Antibody substitutions against translation initiation factor 1A

This site on translation initiation factor 1A from Methanocorpusculum labreanum posed a problem of mixed chemistry. An antibody had to cover a loop in which tryptophan and phenylalanine flank an aspartate, while also accommodating many nearby lysines and arginines. All structures and binding effects described here came from computational prediction, and none was measured at the bench.

Target sequence: MGRIENDNQDVSDDGSIIRVKLPNKRIREQFAQAELMLGSNHIRVRCSDGVTRLGRIKGKIKKRVWIREGDILIVVPWDFQDDKCDIIYRYTTPQVDWLRAHKYL

Starting antibody Fv: VH: EVQLVQSGAEVKKPGESLKISCKGSGYSFTDYDIGWVRQMPGKGLEWMGIIFPDSSSIRYSPSFQGQVTISADKSISTAYLQWSSLKASDTAMYYCARTDEDLHSSSVYAYWGQGTLVTVSS VL: QSVLTQPPSVSGAPGQRVTISCTGSSSNGFSKLLVHWYQQLPGTAPKLLIYGNDIRPSGVPDRFSGSKSGTSASLAITGLQSEDEADYYCQSGDRKLPILVFGGGTKLTVL

The predicted pose of the binder on its target:
Amino acid sequence: MGRIENDNQDVSDDGSIIRVKLPNKRIREQFAQAELMLGSNHIRVRCSDGVTRLGRIKGKIKKRVWIREGDILIVVPWDFQDDKCDIIYRYTTPQVDWLRAHKYL
Amino acid sequence: EVQLVQSGAEVKKPGESLKISCKGSGYSFTDYDIGWVRQMPGKGLEWMGIIFPDSSSIRYSPSFQGQVTISADKSISTAYLQWSSLKASDTAMYYCARTDEDLHSSSVYAYWGQGTLVTVSS
Amino acid sequence: QSVLTQPPSVSGAPGQRVTISCTGSSSNGFSKLLVHWYQQLPGTAPKLLIYGNDIRPSGVPDRFSGSKSGTSASLAITGLQSEDEADYYCQSGDRKLPILVFGGGTKLTVL
């Protein structure tokens, strides 16, 4: 369920039913918010577990999406180094609206 | 198809230098991390270190810090493991391995090279 | 040196179930880490078998399964077959250093 292929998301621009990807907690995925762009594909992110981490933008995602401060993300903390994470997904504005309406954020 | 192709077997004498290679193909080289793993004859796998090609940063296991040099050349999609002065105890099989984005972990090695056998004897 | 302890060997007859343990140290954060398993057939490179404690990659038979509780993880192989004869390694991390680590390995013999 947690694949990083954001160009195939089930999101409709016309307001029809939207299927929004959720973090897979089984493999330590969680929500985060971009706080500060650090350059060189790194972003400081505030994760839903309350930890601020150095996030690395994964190569495939940096080719397809542009991340800005305030964007809602899915991240995966580095298992052996908890103050770092990989950024694997960026939500669109309609997806964030859906998440807030359904109390995931 | 993702492949990691390592340089051929080496027979060396103590004190000689050596640089072995791991060429990645079928993917964008800087998008994934490359680890190096030693396997001494009849022994288990030992994690040596990892290179993060997008930032050029490197993390070594303490047992290998200062003993080897990990590097990469992005222009030819190749990672390297290098010794300035080989010891007989460096005789081993050396593997490179790549992380996988679909497994959502920088700690999981989904793709492995075929290995490079290094023999150091006088 | 391995910080993850595995039995040096296990054996079983065809069709039987075997388990391979992997024990880590709580002082290095093992209870909070994921465990991955690799199979190494004789003369070949390791192959990813299980990741994230219990997730099988595509192409791995469902007779292979993983679990983890506290400081111990386990690989189970049911319906044991002769081609399962191999070395098996667990892999995790050490949050104190921080680095990745492999277990010492377990040789599975099919009788």

HC and LC mark the antibody's heavy and light chains, and numbered residues without a prefix belong to the target. Numbering runs sequentially along each chain, without an antibody scheme. In the starting model, HC Asp33 paired with Arg56 and LC Asp54 with Arg26, while HC Phe52 lay against Trp78 and LC Leu100 against Phe80. Each candidate was made from, and compared with, the working design, meaning the best one so far.

1. Tryptophan in place of HC Ser106, together with glutamate in place of LC Asp54, was predicted to weaken binding. The serine, in CDR-H3, had grazed Arg56, Trp78, Phe80 and Asp86, and the CDR-L2 aspartate had formed the salt bridge to Arg26. The new complex could not be modelled reliably. An indole may have crowded the serine's space, but the longer acid could also have contributed.

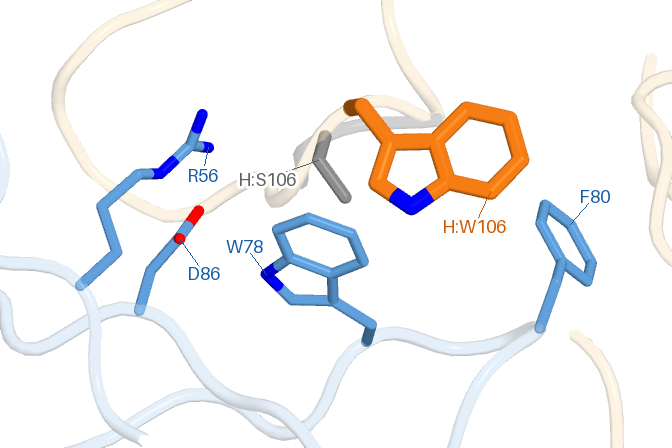
Tryptophan in place of HC Ser106, with Arg56, Trp78, Phe80 and Asp86; close-ups show the old side chain in gray, the new in orange and target residues in blue. Each close-up shows one of several predicted models, with close polar atoms joined by dashes; the text goes by what most predictions agree on, which may be fewer bonds.

2. Glutamate in place of HC Asp54 was predicted to strengthen binding slightly. This CDR-H2 aspartate had only brushed Arg56, whereas glutamate formed a hydrogen bond to Asn41 and a salt bridge with Lys62. The extra methylene probably brought the same charge within reach of new partners. This became the working design.

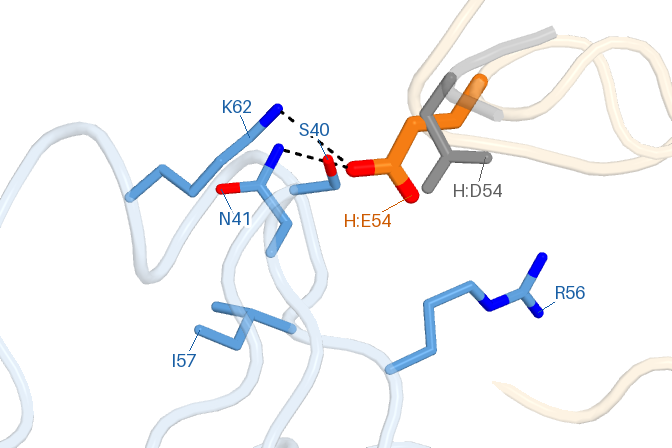
Glutamate in place of HC Asp54, shown with Asn41, Arg56 and Lys62.

3. With leucine in place of LC Tyr51 and tryptophan in place of LC Ile99, predicted binding weakened sharply. The framework tyrosine had made glancing contact with Ile27, as had the CDR-L3 isoleucine with Phe80. Such light contacts did not explain so large a loss, and there was no dependable new structure to inspect.

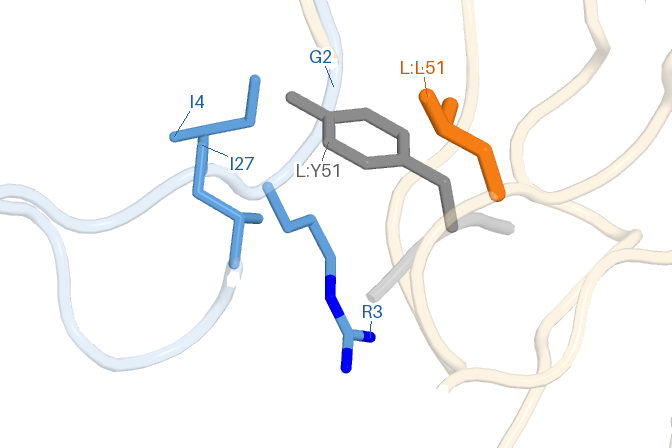
Leucine in place of LC Tyr51, shown with Arg3, Ile4 and Ile27.

4. Phenylalanine in place of HC His104, combined with lysine in place of LC Leu33, was predicted to weaken binding greatly. In the working design, the CDR-H3 histidine rested against Ile88 and the CDR-L1 leucine against Asp79. One substitution removed hydrogen-bonding groups and the other added a charge, but the candidate's placement was uncertain and their effects could not be separated.

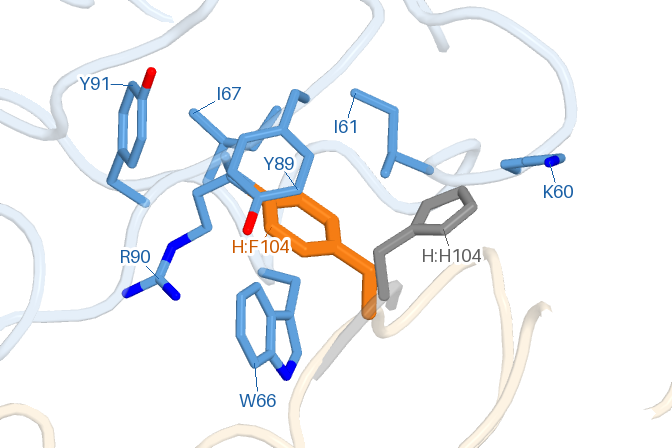
Phenylalanine in place of HC His104, with the old binder overlaid on the new pose and Lys60, Ile61, Trp66 and Tyr89 among the residues drawn.

5. Putting tryptophan in place of HC Leu103 and tyrosine in place of LC Pro57 gave much weaker predicted binding. The CDR-H3 leucine had skimmed Ile27, and the CDR-L2 proline had no consistent target contact. No trustworthy arrangement emerged, so disturbance of the loops by the larger rings remained a guess.

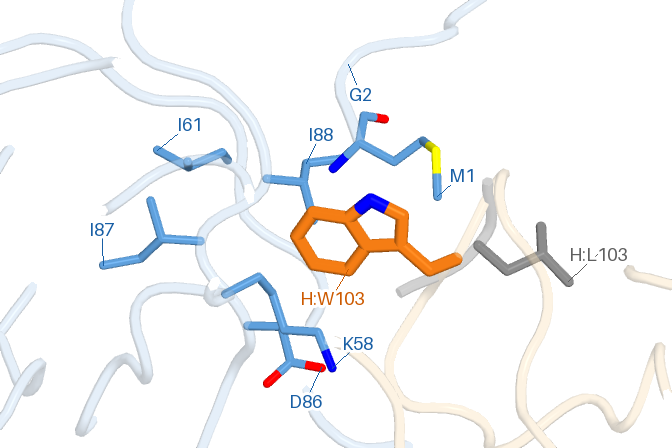
Tryptophan in place of HC Leu103, shown with Lys58, Ile61, Asp86 and Ile88.

6. Valine in place of LC Leu33 and glycine in place of LC Pro98 were together predicted to strengthen binding. Valine kept the contact with Asp79, while glycine in CDR-L3 gave up most of proline's contact with Phe80. The contacts alone did not explain the gain, though smaller residues may have let the light chain settle more comfortably. Neither substitution could be credited separately, and both entered the working design.

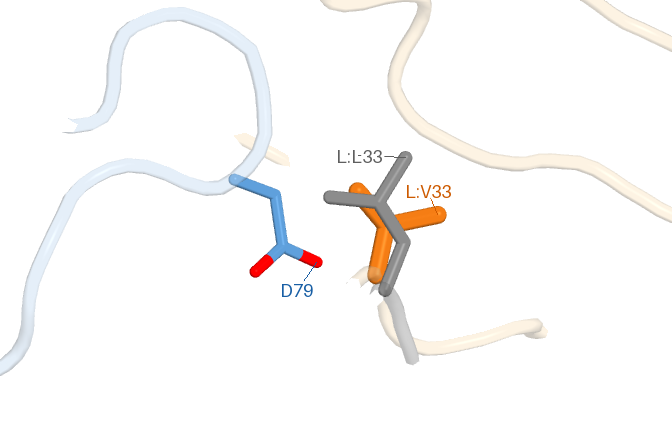
Valine in place of LC Leu33, shown with Asp79.

7. Asparagine in place of LC Val33 was predicted to weaken binding. Close contact with Asp79 became marginal, and neighbouring LC Leu34 lost its backbone hydrogen bond to that residue. Heavy-chain contacts shifted too. A compact nonpolar side chain seemed to support this part of CDR-L1 better than an amide.

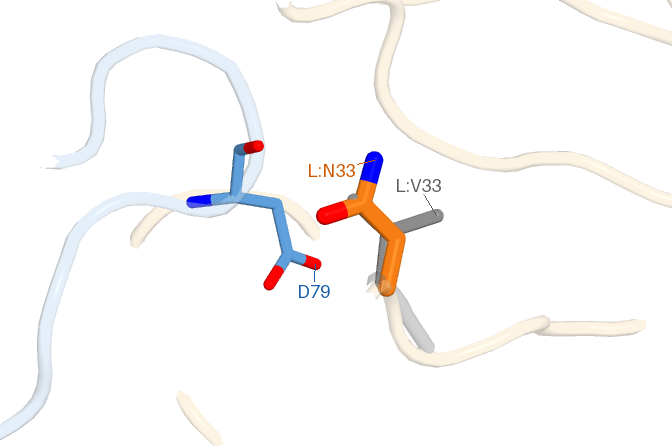
Asparagine in place of LC Val33, shown with Asp79.

8. Phenylalanine in place of LC Leu34 left predicted binding about the same. The ring preserved this CDR-L1 position's contacts with Ile27, Arg28 and Asp79, along with the backbone hydrogen bond, and also reached Arg26. Losses elsewhere, including the salt bridge from HC Asp31 to Lys63, may have offset the gains. Leucine stayed.

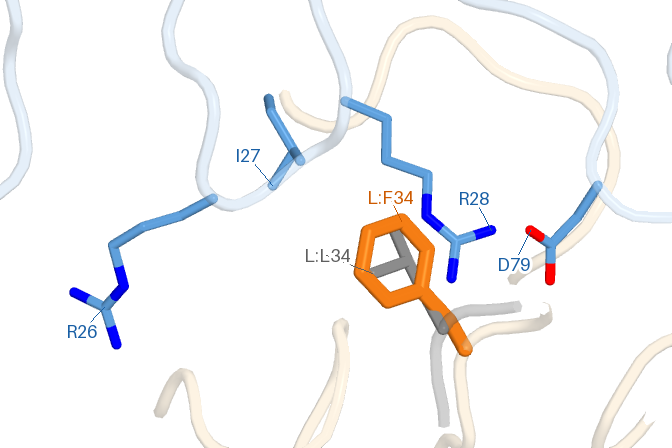
Phenylalanine in place of LC Leu34, shown with Arg26, Ile27, Arg28 and Asp79.

9. A candidate with asparagine in place of HC Ser107 and isoleucine in place of LC Gly98 was predicted to bind far more weakly. Both residues actually gained contacts: the CDR-H3 asparagine hydrogen-bonded to Asp79 and met Phe80, while isoleucine lay against Phe80 and Gln81. However, HC Arg59 lost its hold on Phe80 and Gln81, and HC Asp31 its salt bridge to Lys63. The added bulk may have displaced more useful interactions.

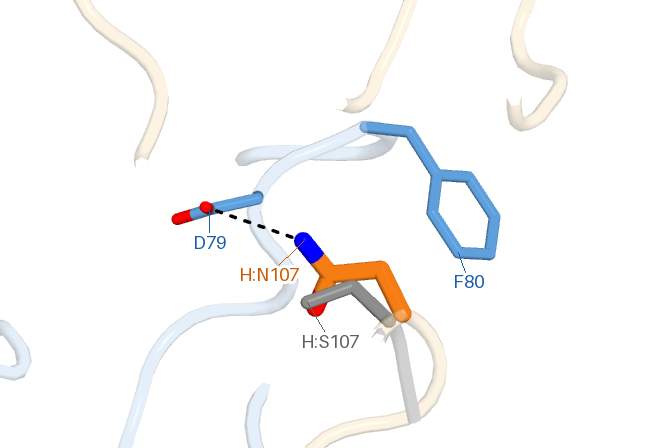
Asparagine in place of HC Ser107, shown with Asp79 and Phe80.

10. Isoleucine in place of HC Asp102, plus asparagine in place of HC Ser105, was predicted to weaken binding severely. Neither original CDR-H3 residue had made much contact. Isoleucine engaged the target's N-terminal stretch from Arg3 to Asn6, while asparagine only grazed Val76, Asp79 and Asp86. Meanwhile LC Leu34 lost its hydrogen bond to Asp79 and LC Arg95 its contact with Phe80, suggesting a poor trade of loop contacts for terminal ones.

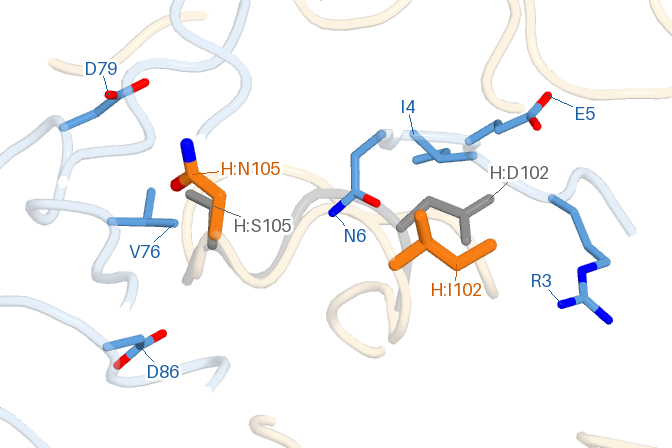
Isoleucine in place of HC Asp102 and asparagine in place of HC Ser105, shown with Arg3 through Asn6, Val76, Asp79 and Asp86.

11. Arginine in place of LC Val33 weakened predicted binding by a wide margin. Valine had sat against Asp79, so a salt bridge might have seemed likely, yet the complex could not be placed with confidence. Arginine's length, or repulsion from Arg28, which touched the adjacent LC Leu34, may have outweighed any attraction.

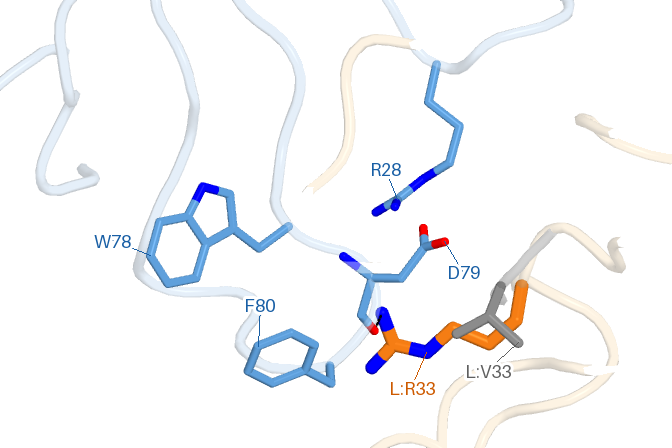
Arginine in place of LC Val33, shown with Arg28, Trp78, Asp79 and Phe80.

12. With tryptophan in place of HC His104 and glutamine in place of LC Ile55, binding was predicted to weaken greatly. Tryptophan kept the Ile88 contact and spread across Lys58 to Ile61, while the CDR-L2 glutamine retained Arg26 and added Ile4. HC Arg59 lost contact with Phe80, and HC Glu101 with Lys60. The large ring may have shifted the heavy chain, although its effect was not isolated.

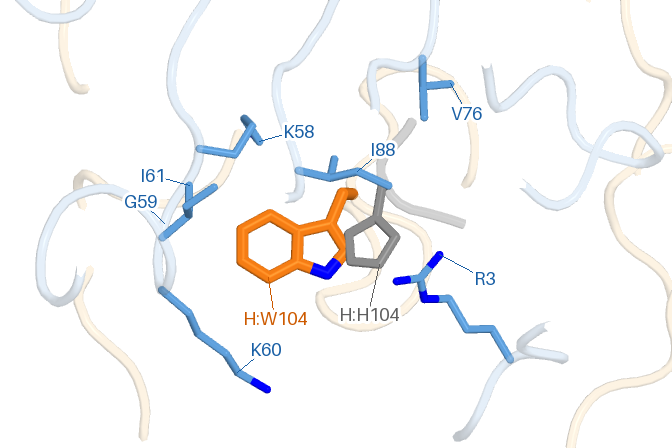
Tryptophan in place of HC His104, shown with Lys58 through Ile61, Val76 and Ile88.

13. Lysine in place of LC Val33 was predicted to weaken binding sharply. Valine's contact with Asp79 gave way to a model too uncertain to interpret. Together with the arginine result, this suggested that long cationic side chains suited the position poorly, and that lysine alone could have accounted for the loss in candidate 4.

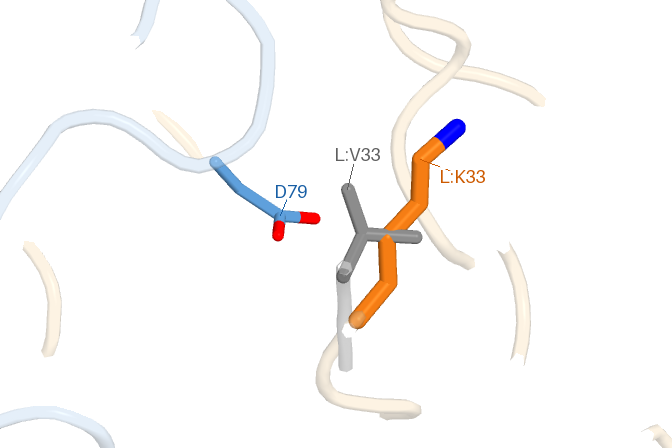
Lysine in place of LC Val33, shown with Asp79.

14. Asparagine in place of HC His104 gave slightly stronger predicted binding. Contact with Ile88 was exchanged for a hydrogen bond to the backbone of Ile27. HC Ser105 gained a hydrogen bond to Asp86, and HC Ser106 met Trp78 and bonded to the backbone of Asp79. The smaller amide probably helped these CDR-H3 serines approach the target, and it joined the working design.

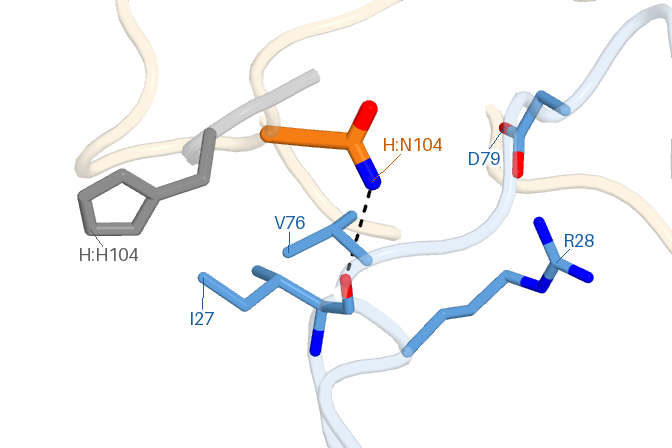
Asparagine in place of HC His104, with the old binder overlaid on the new pose and Ile27, Arg28, Val76 and Asp79 drawn.

15. Threonine in place of HC Asn104, paired with isoleucine in place of LC Gly98, was predicted to weaken binding. Threonine lacked the hydrogen bond to Ile27, and HC Glu54 lost its salt bridge to Lys62. As in candidate 9, isoleucine contacted Phe80 and Gln81 while HC Arg59 lost both. That repetition suggested competition for one surface, though isoleucine was never tested alone.

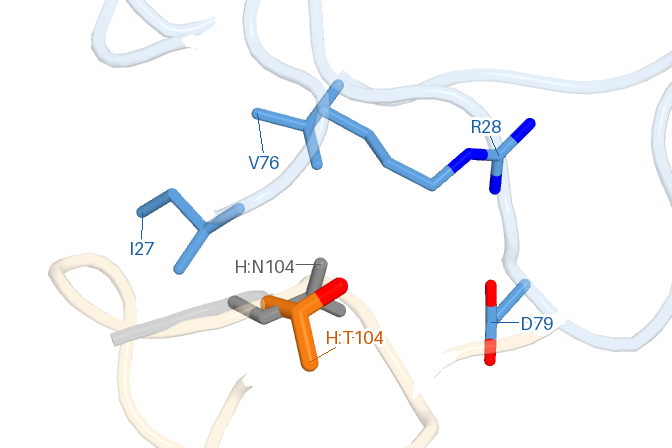
Threonine in place of HC Asn104, shown with Ile27, Arg28, Val76 and Asp79.

16. Alanine in place of LC Gly93 was predicted to leave binding essentially unchanged. Where the CDR-L3 glycine had only brushed Phe80, alanine rested against both Asp79 and Phe80. HC Asn104 switched its hydrogen bond from Ile27 to Glu29, and HC Ser105 lost its bond to Asp86. Gains and losses apparently cancelled, and glycine was retained.

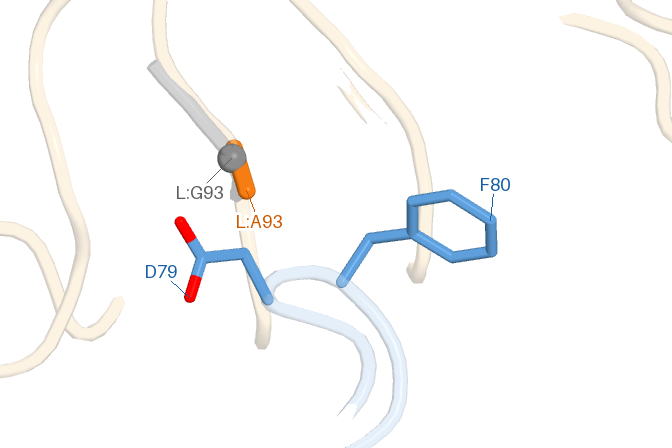
Alanine in place of LC Gly93, shown with Asp79 and Phe80.

The best design overall was candidate 14, carrying HC Glu54, HC Asn104, LC Val33 and LC Gly98. It was predicted to bind far more strongly than the start, with moderate confidence in the modelled interface.

Final sequence: VH: EVQLVQSGAEVKKPGESLKISCKGSGYSFTDYDIGWVRQMPGKGLEWMGIIFPESSSIRYSPSFQGQVTISADKSISTAYLQWSSLKASDTAMYYCARTDEDLNSSSVYAYWGQGTLVTVSS VL: QSVLTQPPSVSGAPGQRVTISCTGSSSNGFSKVLVHWYQQLPGTAPKLLIYGNDIRPSGVPDRFSGSKSGTSASLAITGLQSEDEADYYCQSGDRKLGILVFGGGTKLTVL

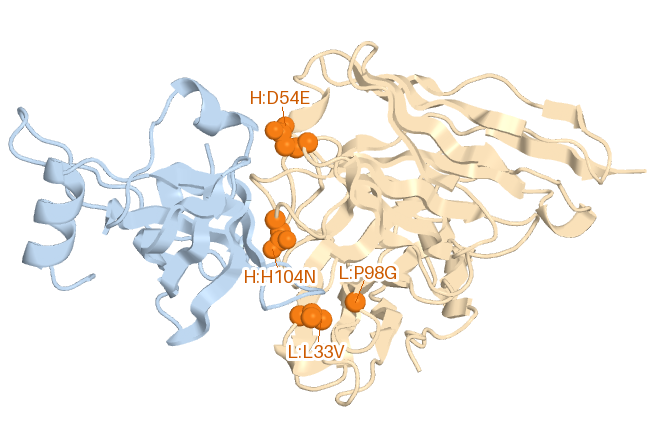
The final complex, with the target in pale blue, the antibody in pale orange and side chains that differ from the start as orange spheres.

The predictions favored a binder that enclosed the Trp78 to Gln81 loop with nonpolar side chains and hydrogen bonds. HC Phe52 covered Trp78, LC Val33 and LC Leu34 met Asp79, and LC Leu100 joined HC Arg59 and LC Arg95 around Phe80. Acids served the target's basic residues: HC Asp33 for Arg56, HC Asp102 for Lys60, LC Asp54 for Arg26 and the longer HC Glu54 for Lys62. Small polar residues suited HC positions 104 to 107, and a compact nonpolar residue at LC 33 did well in combination with glycine at LC 98.

The clearest things to avoid were lysine and arginine at LC 33, followed by asparagine there. Large aromatics in CDR-H3 and isoleucine at LC 98 also fared poorly, though only in paired substitutions. Extra bulk at LC 34 or LC 93 brought no clear predicted benefit, and added contact surface generally failed to help when existing interactions were lost along the way.